The target is a DUF1059 domain-containing protein from unclassified Acidobacteriota.

Target sequence: MAKVLKCGEVFAGCDTVIYGKDEDEVLAKEEQHARDDHNMTMIPMDTIKEMANHIQDGAQPRRRWFGFR

Starting antibody Fv, with VH and VL each numbered sequentially: VH: QVQLVQSGAEVKKPGSSVKVSCKASGGTSNYQKLSWVRQAPGQGLEWMGWIDRVRDTTNYAQKFQGRVIITADESSNTAYMELNSLKSEDTAVYYCAKSVDIYDPEGGEYHLIPFAIWGQGTMVTVSS VL: DIVLTQTPLSLPVSLGDQASISCRSSQSLVDDDGDTELHWYLQKPGQSPKLLIYKASNRASGVPDRFSGSGSGTDFTLKISRVEAEDLGVYFCSQSLEKTPYTFGAGTKLELK

Computed backbone of the complex, before any changes:
Amino acid sequence: MAKVLKCGEVFAGCDTVIYGKDEDEVLAKEEQHARDDHNMTMIPMDTIKEMANHIQDGAQPRRRWFGFR
Amino acid sequence: QVQLVQSGAEVKKPGSSVKVSCKASGGTSNYQKLSWVRQAPGQGLEWMGWIDRVRDTTNYAQKFQGRVIITADESSNTAYMELNSLKSEDTAVYYCAKSVDIYDPEGGEYHLIPFAIWGQGTMVTVSS
Amino acid sequence: DIVLTQTPLSLPVSLGDQASISCRSSQSLVDDDGDTELHWYLQKPGQSPKLLIYKASNRASGVPDRFSGSGSGTDFTLKISRVEAEDLGVYFCSQSLEKTPYTFGAGTKLELK
């Protein structure tokens, strides 16, 4: 089941949305995003758990056939 | 890079228990599962179970169900494996090993690889 | 449980030889995403295992290109094109299919003749 995490639910003011095929991929991507864009070289386990608690079902919107909107 | 450092060797009597620690240090954590694997002298590798640190769940190999307890202490970034009712056949080197997500640029996704990083091992000797 | 059968159990070589190690699984190791969950490790004397090959054919970071993995489904092969002294040790295959216990092959000892 595809998964989504809105980074702003963990890091206030962040507009990034992370998509993945499962929770593990979303967590891996969000951890890398936090290192790159929130200067977190060491991410506390409590923060990782907060990330996981905000992951929800949802697929990244796909471009439609002829749907250049 | 993440390093896994385990507690020192132990000598135990039959019927007692052992608790081995595994401390993660160095680098960022994106692992969800930490496994314990043992190796009797001159023998192969045997998976005992894992803990998912994020979800606080465990999964034990049936052979060890009821004798093994895998726990973690979040404040110290340390996992533990306790094996109860020790027998001489439990004499082995005990390893912790973590999964790693490896980025595949060709497919644009991460792949979870178990046992990617191993601790140095802890020798547990059970003798009367 | 998924049984992994390695052959041979002992492989004596001279330095510079090509070496070939087989791992056969009691059932397919292809997961629901189409990935092959077969991995190879080397354990050098006195050391912990180290990952060599993941998902049948992908070399881990820092692994020399003389190591290659192949196979699919149930039959897998690890090849070393020119054995070096640092390659000696015990090679294990392992599987990581979801919803089954993780298991290892019995190992293949690569040793000098």
């Amino acid at each position: 089941m595809a998964k989504v995490l809105k980074c702003g639910e963990v890091f206030a003011g962040c507009d990034t949305v992370i998509y993945g095929k499962d929770e593990d991929e979303v967590l891996a991507k969000e951890e890398q995003h936090a290192r790159d864009d929130h200067n977190m070289t060491m991410i506390p386990m409590d923060t990782i758990k907060e990330m996981a608690n905000h992951i929800q079902d949802g697929a990244q919107p796909r471009r439609r056939w002829f749907g250049f909107r | 890079q993440v390093q896994l450092v385990q507690s020192g060797a132990e000598v135990k009597k039959p019927g007692s228990s052992v608790k081995v620690s595994c401390k993660a240090s160095g680098g960022t954590s994106n692992y969800q599962k930490l496994s314990w694997v043992r190796q009797a002298p001159g023998q192969g590798l045997e998976w005992m179970g894992w803990i998912d640190r994020v979800r606080d769940t465990t999964n034990y190999a049936q052979k060890f169900q009821g004798r093994v307890i895998i726990t973690a202490d979040e404040s110290s970034n340390t996992a533990y494996m306790e094996l109860n009712s020790l027998k001489s056949e439990d004499t082995a080197v005990y390893y912790c090993a973590k999964s790693v997500d490896i980025y595949d640029p060709e497919g644009g996704e991460y792949h979870l690889i178990p046992f990617a990083i191993w601790g140095q091992g802890t020798m547990v000797t059970v003798s009367s | 449980d998924i049984v992994l059968t390695q052959t041979p159990l002992s492989l004596p070589v001279s330095l510079g030889d090509q070496a070939s190690i087989s791992c056969r699984s009691s059932q397919s190791l292809v997961d629901d995403d189409g990935d092959t969950e077969l991995h190879w490790y080397l354990q050098k004397p006195g050391q912990s295992p180290k990952l060599l090959i993941y998902k049948a054919s992908n070399r881990a970071s820092g692994v020399p290109d003389r190591f290659s993995g192949s196979g699919s489904g149930t039959d897998f092969t690890l090849k070393i094109s020119r054995v070096e002294a640092e390659d000696l040790g015990v090679y294990f295959c392992s599987q990581s299919l979801e919803k089954t216990p993780y298991t290892f092959g019995a190992g293949t000892k690569l040793e000098l003749k």

Every structure and every effect on binding described here is predicted by computation, not measured.

## Step 1: VH Q32P

What does Q32P, which puts a rigid proline into CDR-H1, do to the starting design?

Predicted binding is about the same. The antibody has no reliable placement on the target with either Gln32 or Pro32, so there are no contacts to compare. The starting sequence remains the working design.

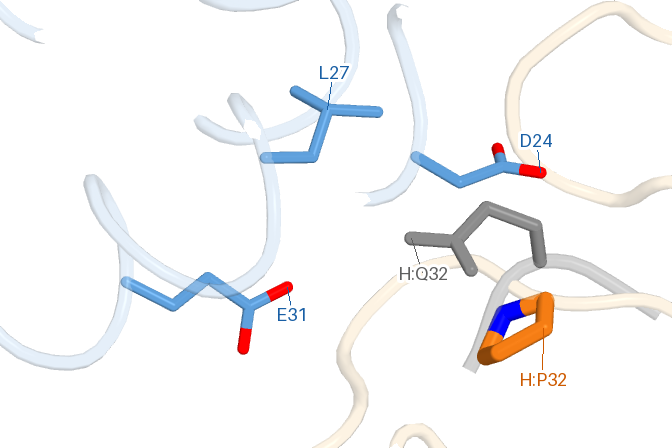
VH Q32P is shown near target Asp24, Leu27 and Glu31, with the old side chain gray, the new one orange and target residues blue. Dashes in these pictures mark polar contacts in a single prediction; a bond that most other predictions lack is treated as absent in the text.

## Step 2: VH Q32L

How does a hydrophobic side chain fare at the same position, in Q32L?

The calculation has no real preference. Leucine offers a nonpolar surface in place of glutamine's amide, but the binding mode stays uncertain, and Gln32 is retained.

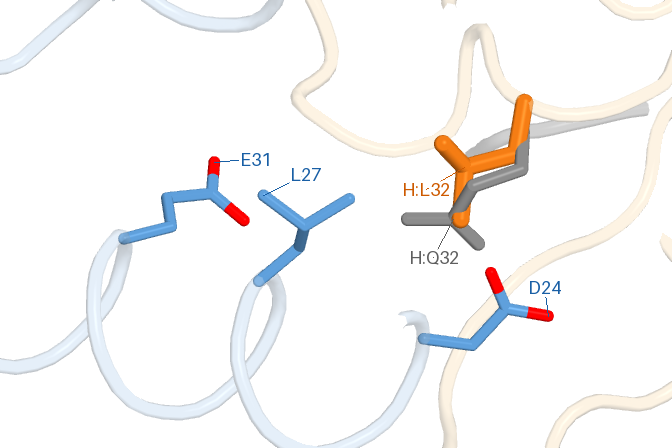
VH Q32L is shown with target Asp24, Leu27 and Glu31.

## Step 3: VH N30D

What follows from adding a negative charge to CDR-H1 with N30D?

Predicted affinity holds level. Aspartate keeps roughly the shape of asparagine, and neither gives a trustworthy model of the complex. The change is dropped.

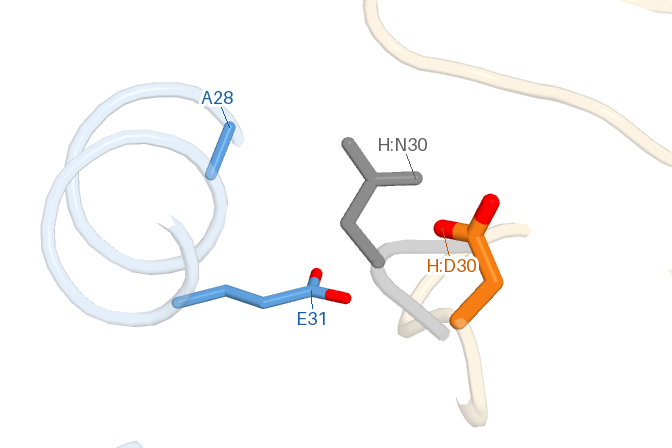
VH N30D appears beside target Ala28 and Glu31.

## Step 4: VH E109N

What about removing a negative charge from CDR-H3 with E109N?

The two designs are comparable by the score. With the shorter, neutral side chain, it is still unclear how the antibody sits on the target. VH Glu109 stays.

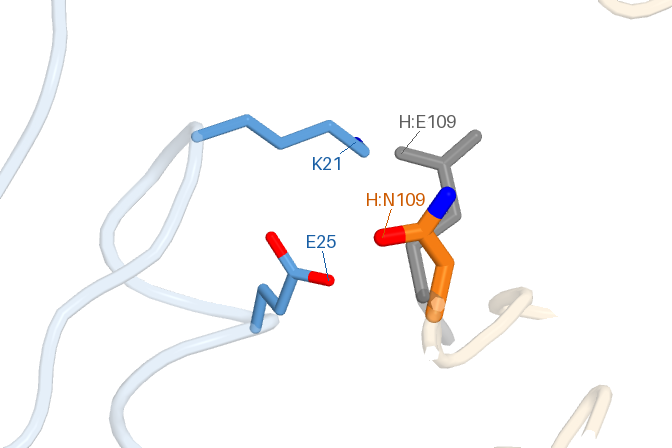
VH E109N is drawn with target Lys21 and Glu25.

## Step 5: VH T28V

How does the design respond to T28V in CDR-H1?

Predicted binding hardly moves. Valine replaces threonine's hydroxyl with a methyl group, but without a settled complex this reveals little about what the position needs. The change is not kept.

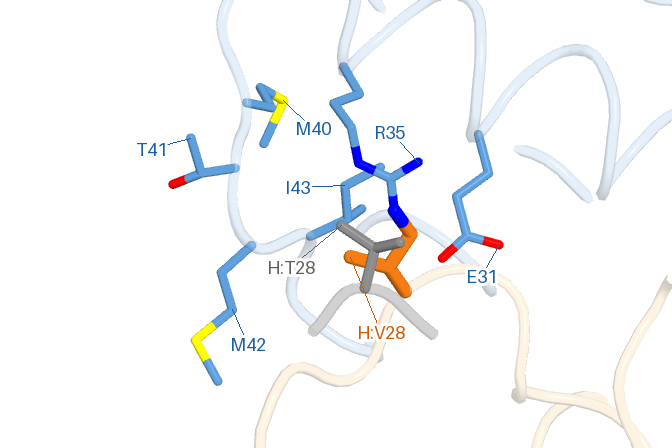
VH T28V is shown among target Glu31, Arg35 and residues Met40 to Ile43.

## Step 6: VH N30Y

What does an aromatic ring in CDR-H1 do, as in N30Y?

It is neither favored nor disfavored by the calculation. Tyrosine brings a broad surface for packing, yet no dependable pose emerges. VH Asn30 remains.

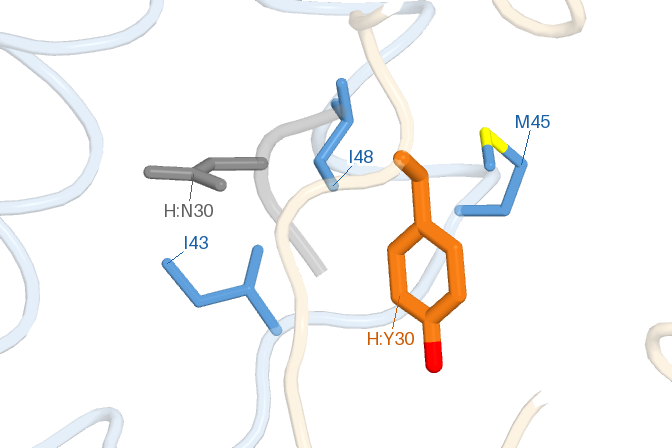
VH N30Y is shown with target Ile43, Met45 and Ile48, the old binder overlaid on the new pose.

## Step 7: VH S29Y

And what if the tyrosine goes one position earlier, with S29Y?

Predicted affinity is essentially unchanged. Despite the large increase in side-chain size, the antibody's placement is unresolved before and after. The working design is still the starting one.

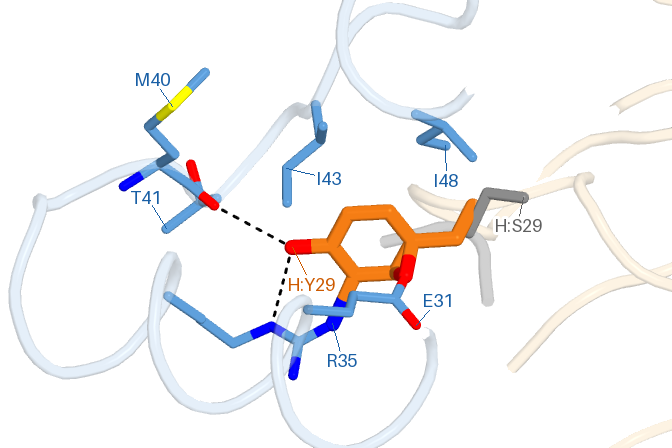
VH S29Y appears with target Glu31, Arg35, Met40, Thr41, Ile43 and Ile48.

## Step 8: VH Q32K

What happens when Q32K places a positive charge in CDR-H1?

Predicted binding is stronger. Where Gln32 gives no reliable complex, VH Lys32 lies against Glu31 on a target helix and forms a salt bridge with it. Since neither proline nor leucine settles the pose, the likely cause is the pairing of opposite charges at the end of a long, flexible side chain. Q32K enters the working design.

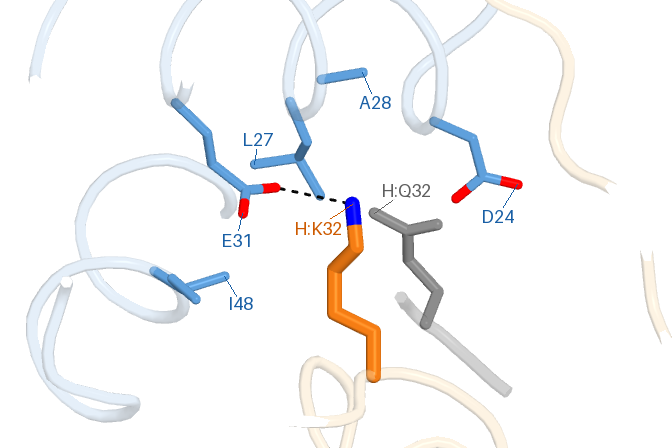
VH Q32K is shown with target Asp24, Leu27, Ala28, Glu31 and Ile48.

## Step 9: VH K33R

What is the effect of exchanging one basic residue for another in CDR-H1, with K33R?

The score is about even. VH Lys33 forms a salt bridge with target Asp24, whereas Arg33 holds no consistent contact with the target. Keeping a charge thus need not keep its pairing, though this bridge appears dispensable. Lys33 stays.

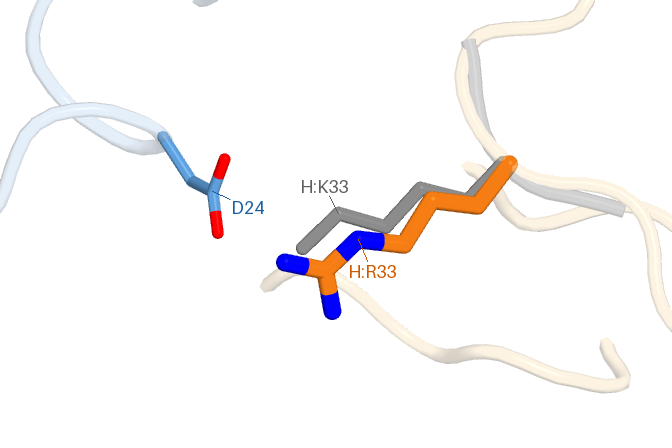
VH K33R is drawn beside target Asp24.

## Step 10: VH K32I

How does the working design respond to K32I, which introduces a branched hydrophobic side chain?

Predicted affinity falls sharply. VH Lys32 packs against target Glu31 and pairs with its charge. Isoleucine cannot form that salt bridge, and the whole pose becomes uncertain again. Together with the glutamine, proline and leucine results, this suggests that the bridge anchors the complex. Lys32 is retained.

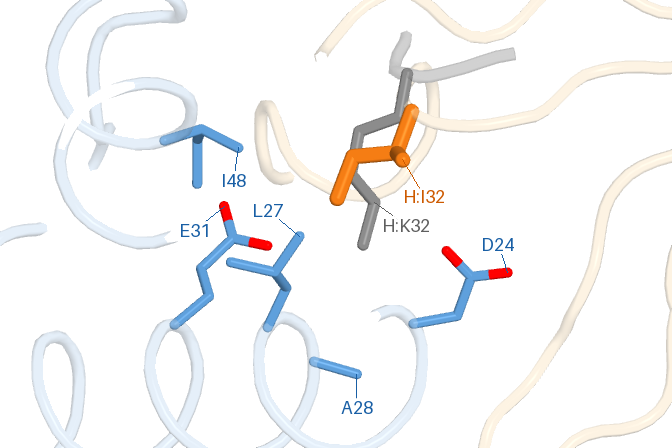
VH K32I is shown with target Asp24, Leu27, Ala28, Glu31 and Ile48.

## Step 11: VH S29F

What does a phenyl ring contribute to CDR-H1 in S29F?

Predicted binding is much as before. VH Ser29 only grazes target Met42, and Phe29 only grazes target Glu31 and Arg35, so the ring finds little to pack against. VH Asn30 loses its hydrogen bond to the backbone of target Ile43, and VH Lys33 loses its bridge to target Asp24, without an evident cost. The change is set aside.

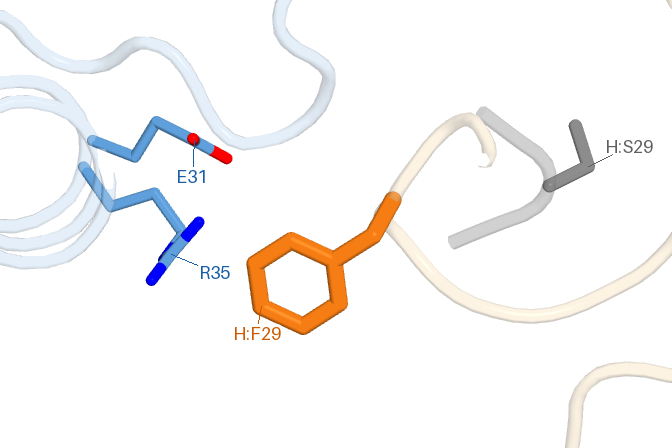
VH S29F appears with target Glu31 and Arg35, the old binder superimposed on the new pose.

## Step 12: VH D52N

What comes of neutralizing an aspartate in CDR-H2 with D52N?

The variant is superior by the score. Neither Asp52 nor Asn52 steadily touches the target, and the differences appear at other residues. VH Lys32 and Val54 gain packing against target Leu27. VH Arg55 gives up a salt bridge with target Asp24 and gains a hydrogen bond to the backbone of target Ala52. VH Glu109 loses both a salt bridge with target Lys21 and an unfavorable closeness to target Glu25.

The effect is probably indirect: removing the charge may let the loop settle differently, or suit the acidic target surface better. D52N is carried forward alongside Q32K.

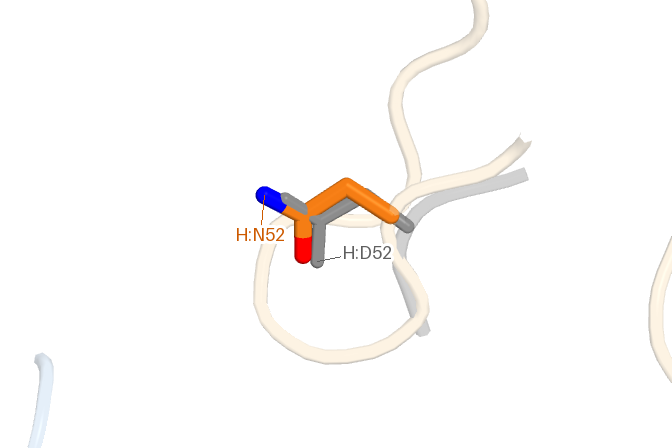
VH D52N is shown alone, with no target residue close enough to be drawn.

## Step 13: VH Y110I

How does Y110I, an exchange of aromatic for aliphatic in CDR-H3, compare with the working design?

Predicted binding is weaker. VH Tyr110 rests on target Asp24, Glu25 and Ala28 and hydrogen bonds to the Asp24 backbone. Ile110 packs against target Ala28 and Lys29 instead, with no such bond, and VH Tyr103 loses its contact with that lysine.

There are gains elsewhere: VH Arg55 packs against target Glu23, VH Leu112 against target Glu25, and VL Asp31 forms a salt bridge with target Lys21. These apparently do not make up for tyrosine's fit along the helix, and Tyr110 stays.

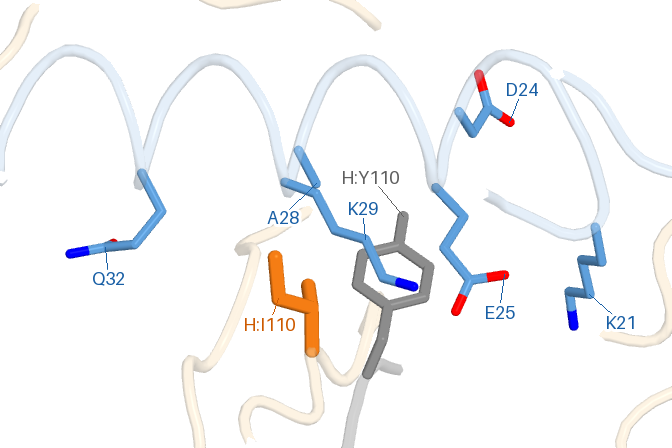
VH Y110I is shown with target Lys21, Asp24, Glu25, Ala28, Lys29 and Gln32.

## Step 14: VH Y110A

What happens if that side chain is trimmed to a methyl group, in Y110A?

The change is disfavored by the calculation. VH Ala110 touches target Glu25 and hydrogen bonds to it through its own backbone, while the backbone of VH Gly108 gains a bond to target Lys29. However, tyrosine's contacts with target Asp24 and Ala28 disappear. Both replacements lose the packing and hydrogen bond at Asp24, which suggests that the ring's reach and its hydroxyl matter here. Tyr110 is kept.

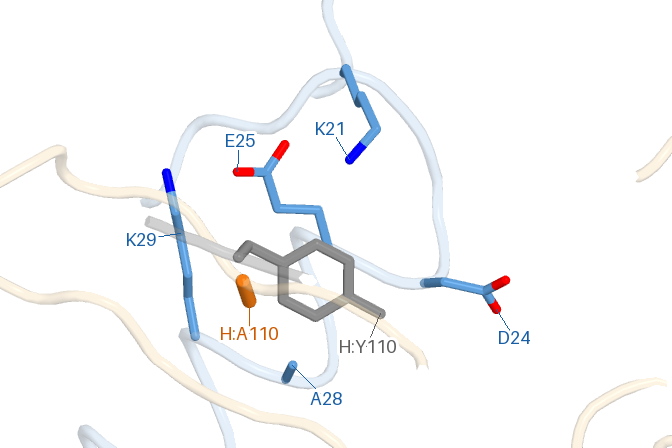
VH Y110A is drawn with target Lys21, Asp24, Glu25, Ala28 and Lys29.

## Step 15: VL D33Y

What does D33Y, which replaces an acid with an aromatic residue in CDR-L1, do?

Predicted affinity stays roughly where it is. VL Asp33 and Tyr33 both lie against Lys21 in a target loop. Lysine has a charged tip and a hydrocarbon stem, which may explain why either neighbor is acceptable. The working design keeps Asp33.

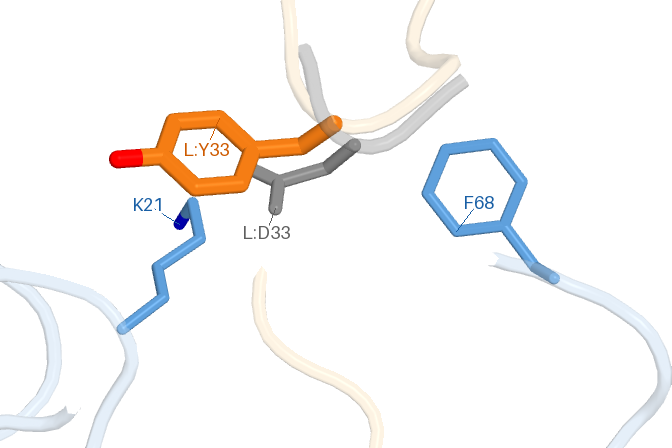
VL D33Y appears with target Lys21 and Phe68.

## Step 16: VH D101L

What is the result of swapping an acid for a hydrophobic residue in CDR-H3, with D101L?

Predicted affinity rises. VH Asp101 touches only target Ala28, while Leu101 also covers target Lys29 and Gln32. Alanine's methyl group and the stems of those longer side chains plausibly suit leucine better than a carboxylate, which is costly to shield from water.

The pose also shifts, so the benefit may not be entirely local. VH Thr28 now packs against and hydrogen bonds to target Arg35, and VH Ser29 bonds to target Glu31. Meanwhile, VH Tyr103 leaves target Lys29 and Gln32, and VH Asn30 loses its bond to the target Ile43 backbone. D101L joins the working design.

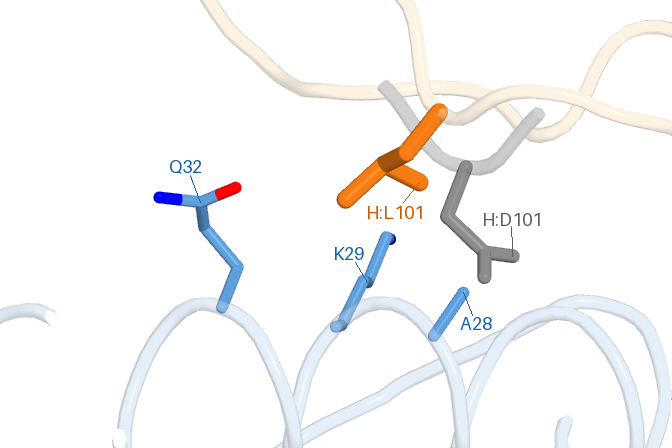
VH D101L is shown with target Ala28, Lys29 and Gln32, the old binder overlaid on the new pose.

## Step 17: VH S29N

How does a somewhat larger polar residue fare in CDR-H1, with S29N?

The calculation rates the two about equally. VH Ser29 hydrogen bonds to target Glu31, whereas Asn29 bonds to the backbone of target Ile43 and packs against target Pro44 and Met45. VH Thr28 also loses its packing and hydrogen bond with target Arg35. The gains and losses seem to cancel, and Ser29 remains.

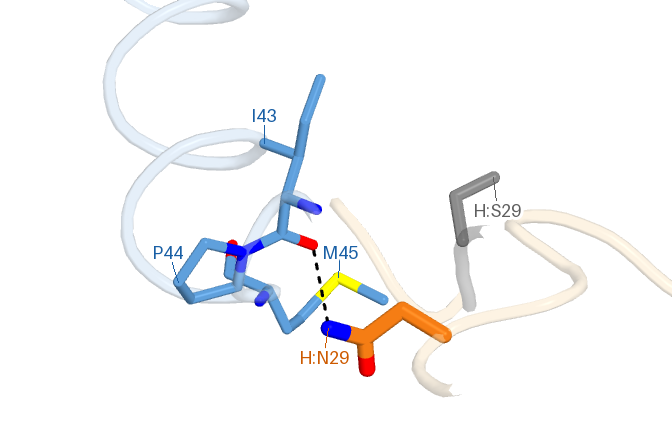
VH S29N appears with target Ile43, Pro44 and Met45, the old binder superimposed on the new pose.

## Step 18: VH N30Y

What does N30Y do when it is made in the current working design?

Predicted binding is little altered. VH Asn30 merely brushes target Glu31, Met42 and Met45, while Tyr30 packs against both methionines. Aromatic rings generally pair well with methionine, and the contacts do not explain why this brings no gain. The change is not adopted.

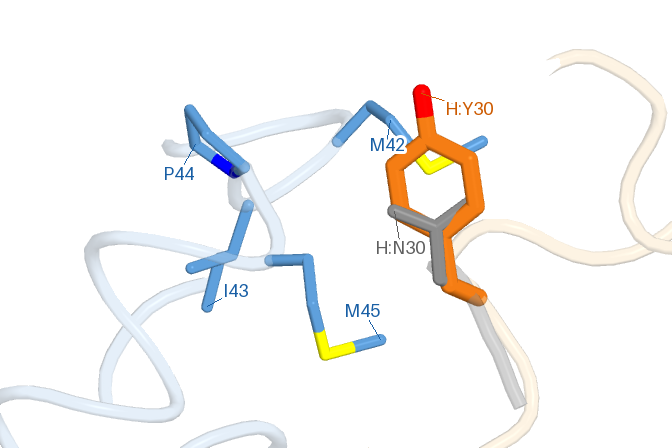
VH N30Y is shown with target Met42, Ile43, Pro44 and Met45.

## The resulting design

The best design carries VH Q32K/D52N/D101L. It is far superior to the start by the score, and its interface is predicted with confidence.

Final sequence: VH: QVQLVQSGAEVKKPGSSVKVSCKASGGTSNYKKLSWVRQAPGQGLEWMGWINRVRDTTNYAQKFQGRVIITADESSNTAYMELNSLKSEDTAVYYCAKSVLIYDPEGGEYHLIPFAIWGQGTMVTVSS VL: DIVLTQTPLSLPVSLGDQASISCRSSQSLVDDDGDTELHWYLQKPGQSPKLLIYKASNRASGVPDRFSGSGSGTDFTLKISRVEAEDLGVYFCSQSLEKTPYTFGAGTKLELK

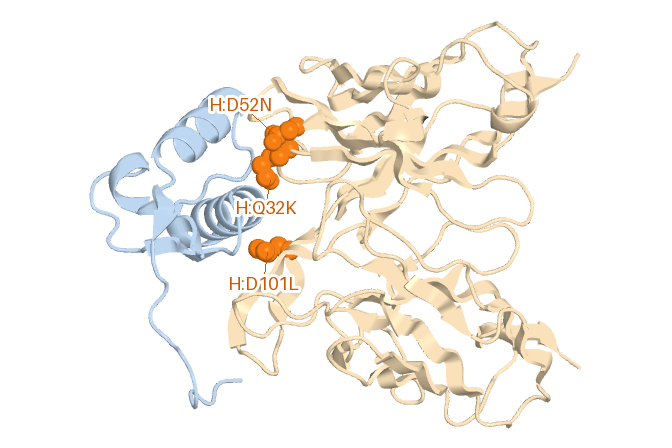
The whole final complex is shown with the target pale blue, the binder pale orange and the side chains that differ from the start as orange spheres.

## What this target wants from a binder

The predictions favor a binder that lies along the target helix spanning Glu23 to Arg35. The clearest need is a positive side chain facing target Glu31. VH Lys32 supplies it while also packing against target Leu27 and Ile48. A hydrophobic residue such as VH Leu101 suits the patch formed by target Ala28, Lys29 and Gln32. Neutral asparagine is preferred to aspartate at VH 52, away from direct contact. Tyrosine is preferred at VH 110, although it is not among the final model's main contacts.

Other contacts surround this core, most of them not tested individually. VH Val54 packs against target Leu27, Ile48 and Lys49, and VH Leu112 against target Asp24 and Glu25. VH Lys33 and Arg55 pair with target Asp24 and Glu23, respectively, while VH Asp56 and framework Glu74 pair with target Lys49. VL Asp31, Asp33 and Asp35 form salt bridges with target Lys21, though VL Lys55 brings a like charge close to it. VL Lys99 pairs with target Asp22.

The predictions argue against the uncharged residues tried at VH 32, aspartate at VH 52 or 101, and isoleucine or alanine at VH 110. Aromatic rings at VH 29, VH 30 and VL 33 are tolerated, but bring no predicted advantage.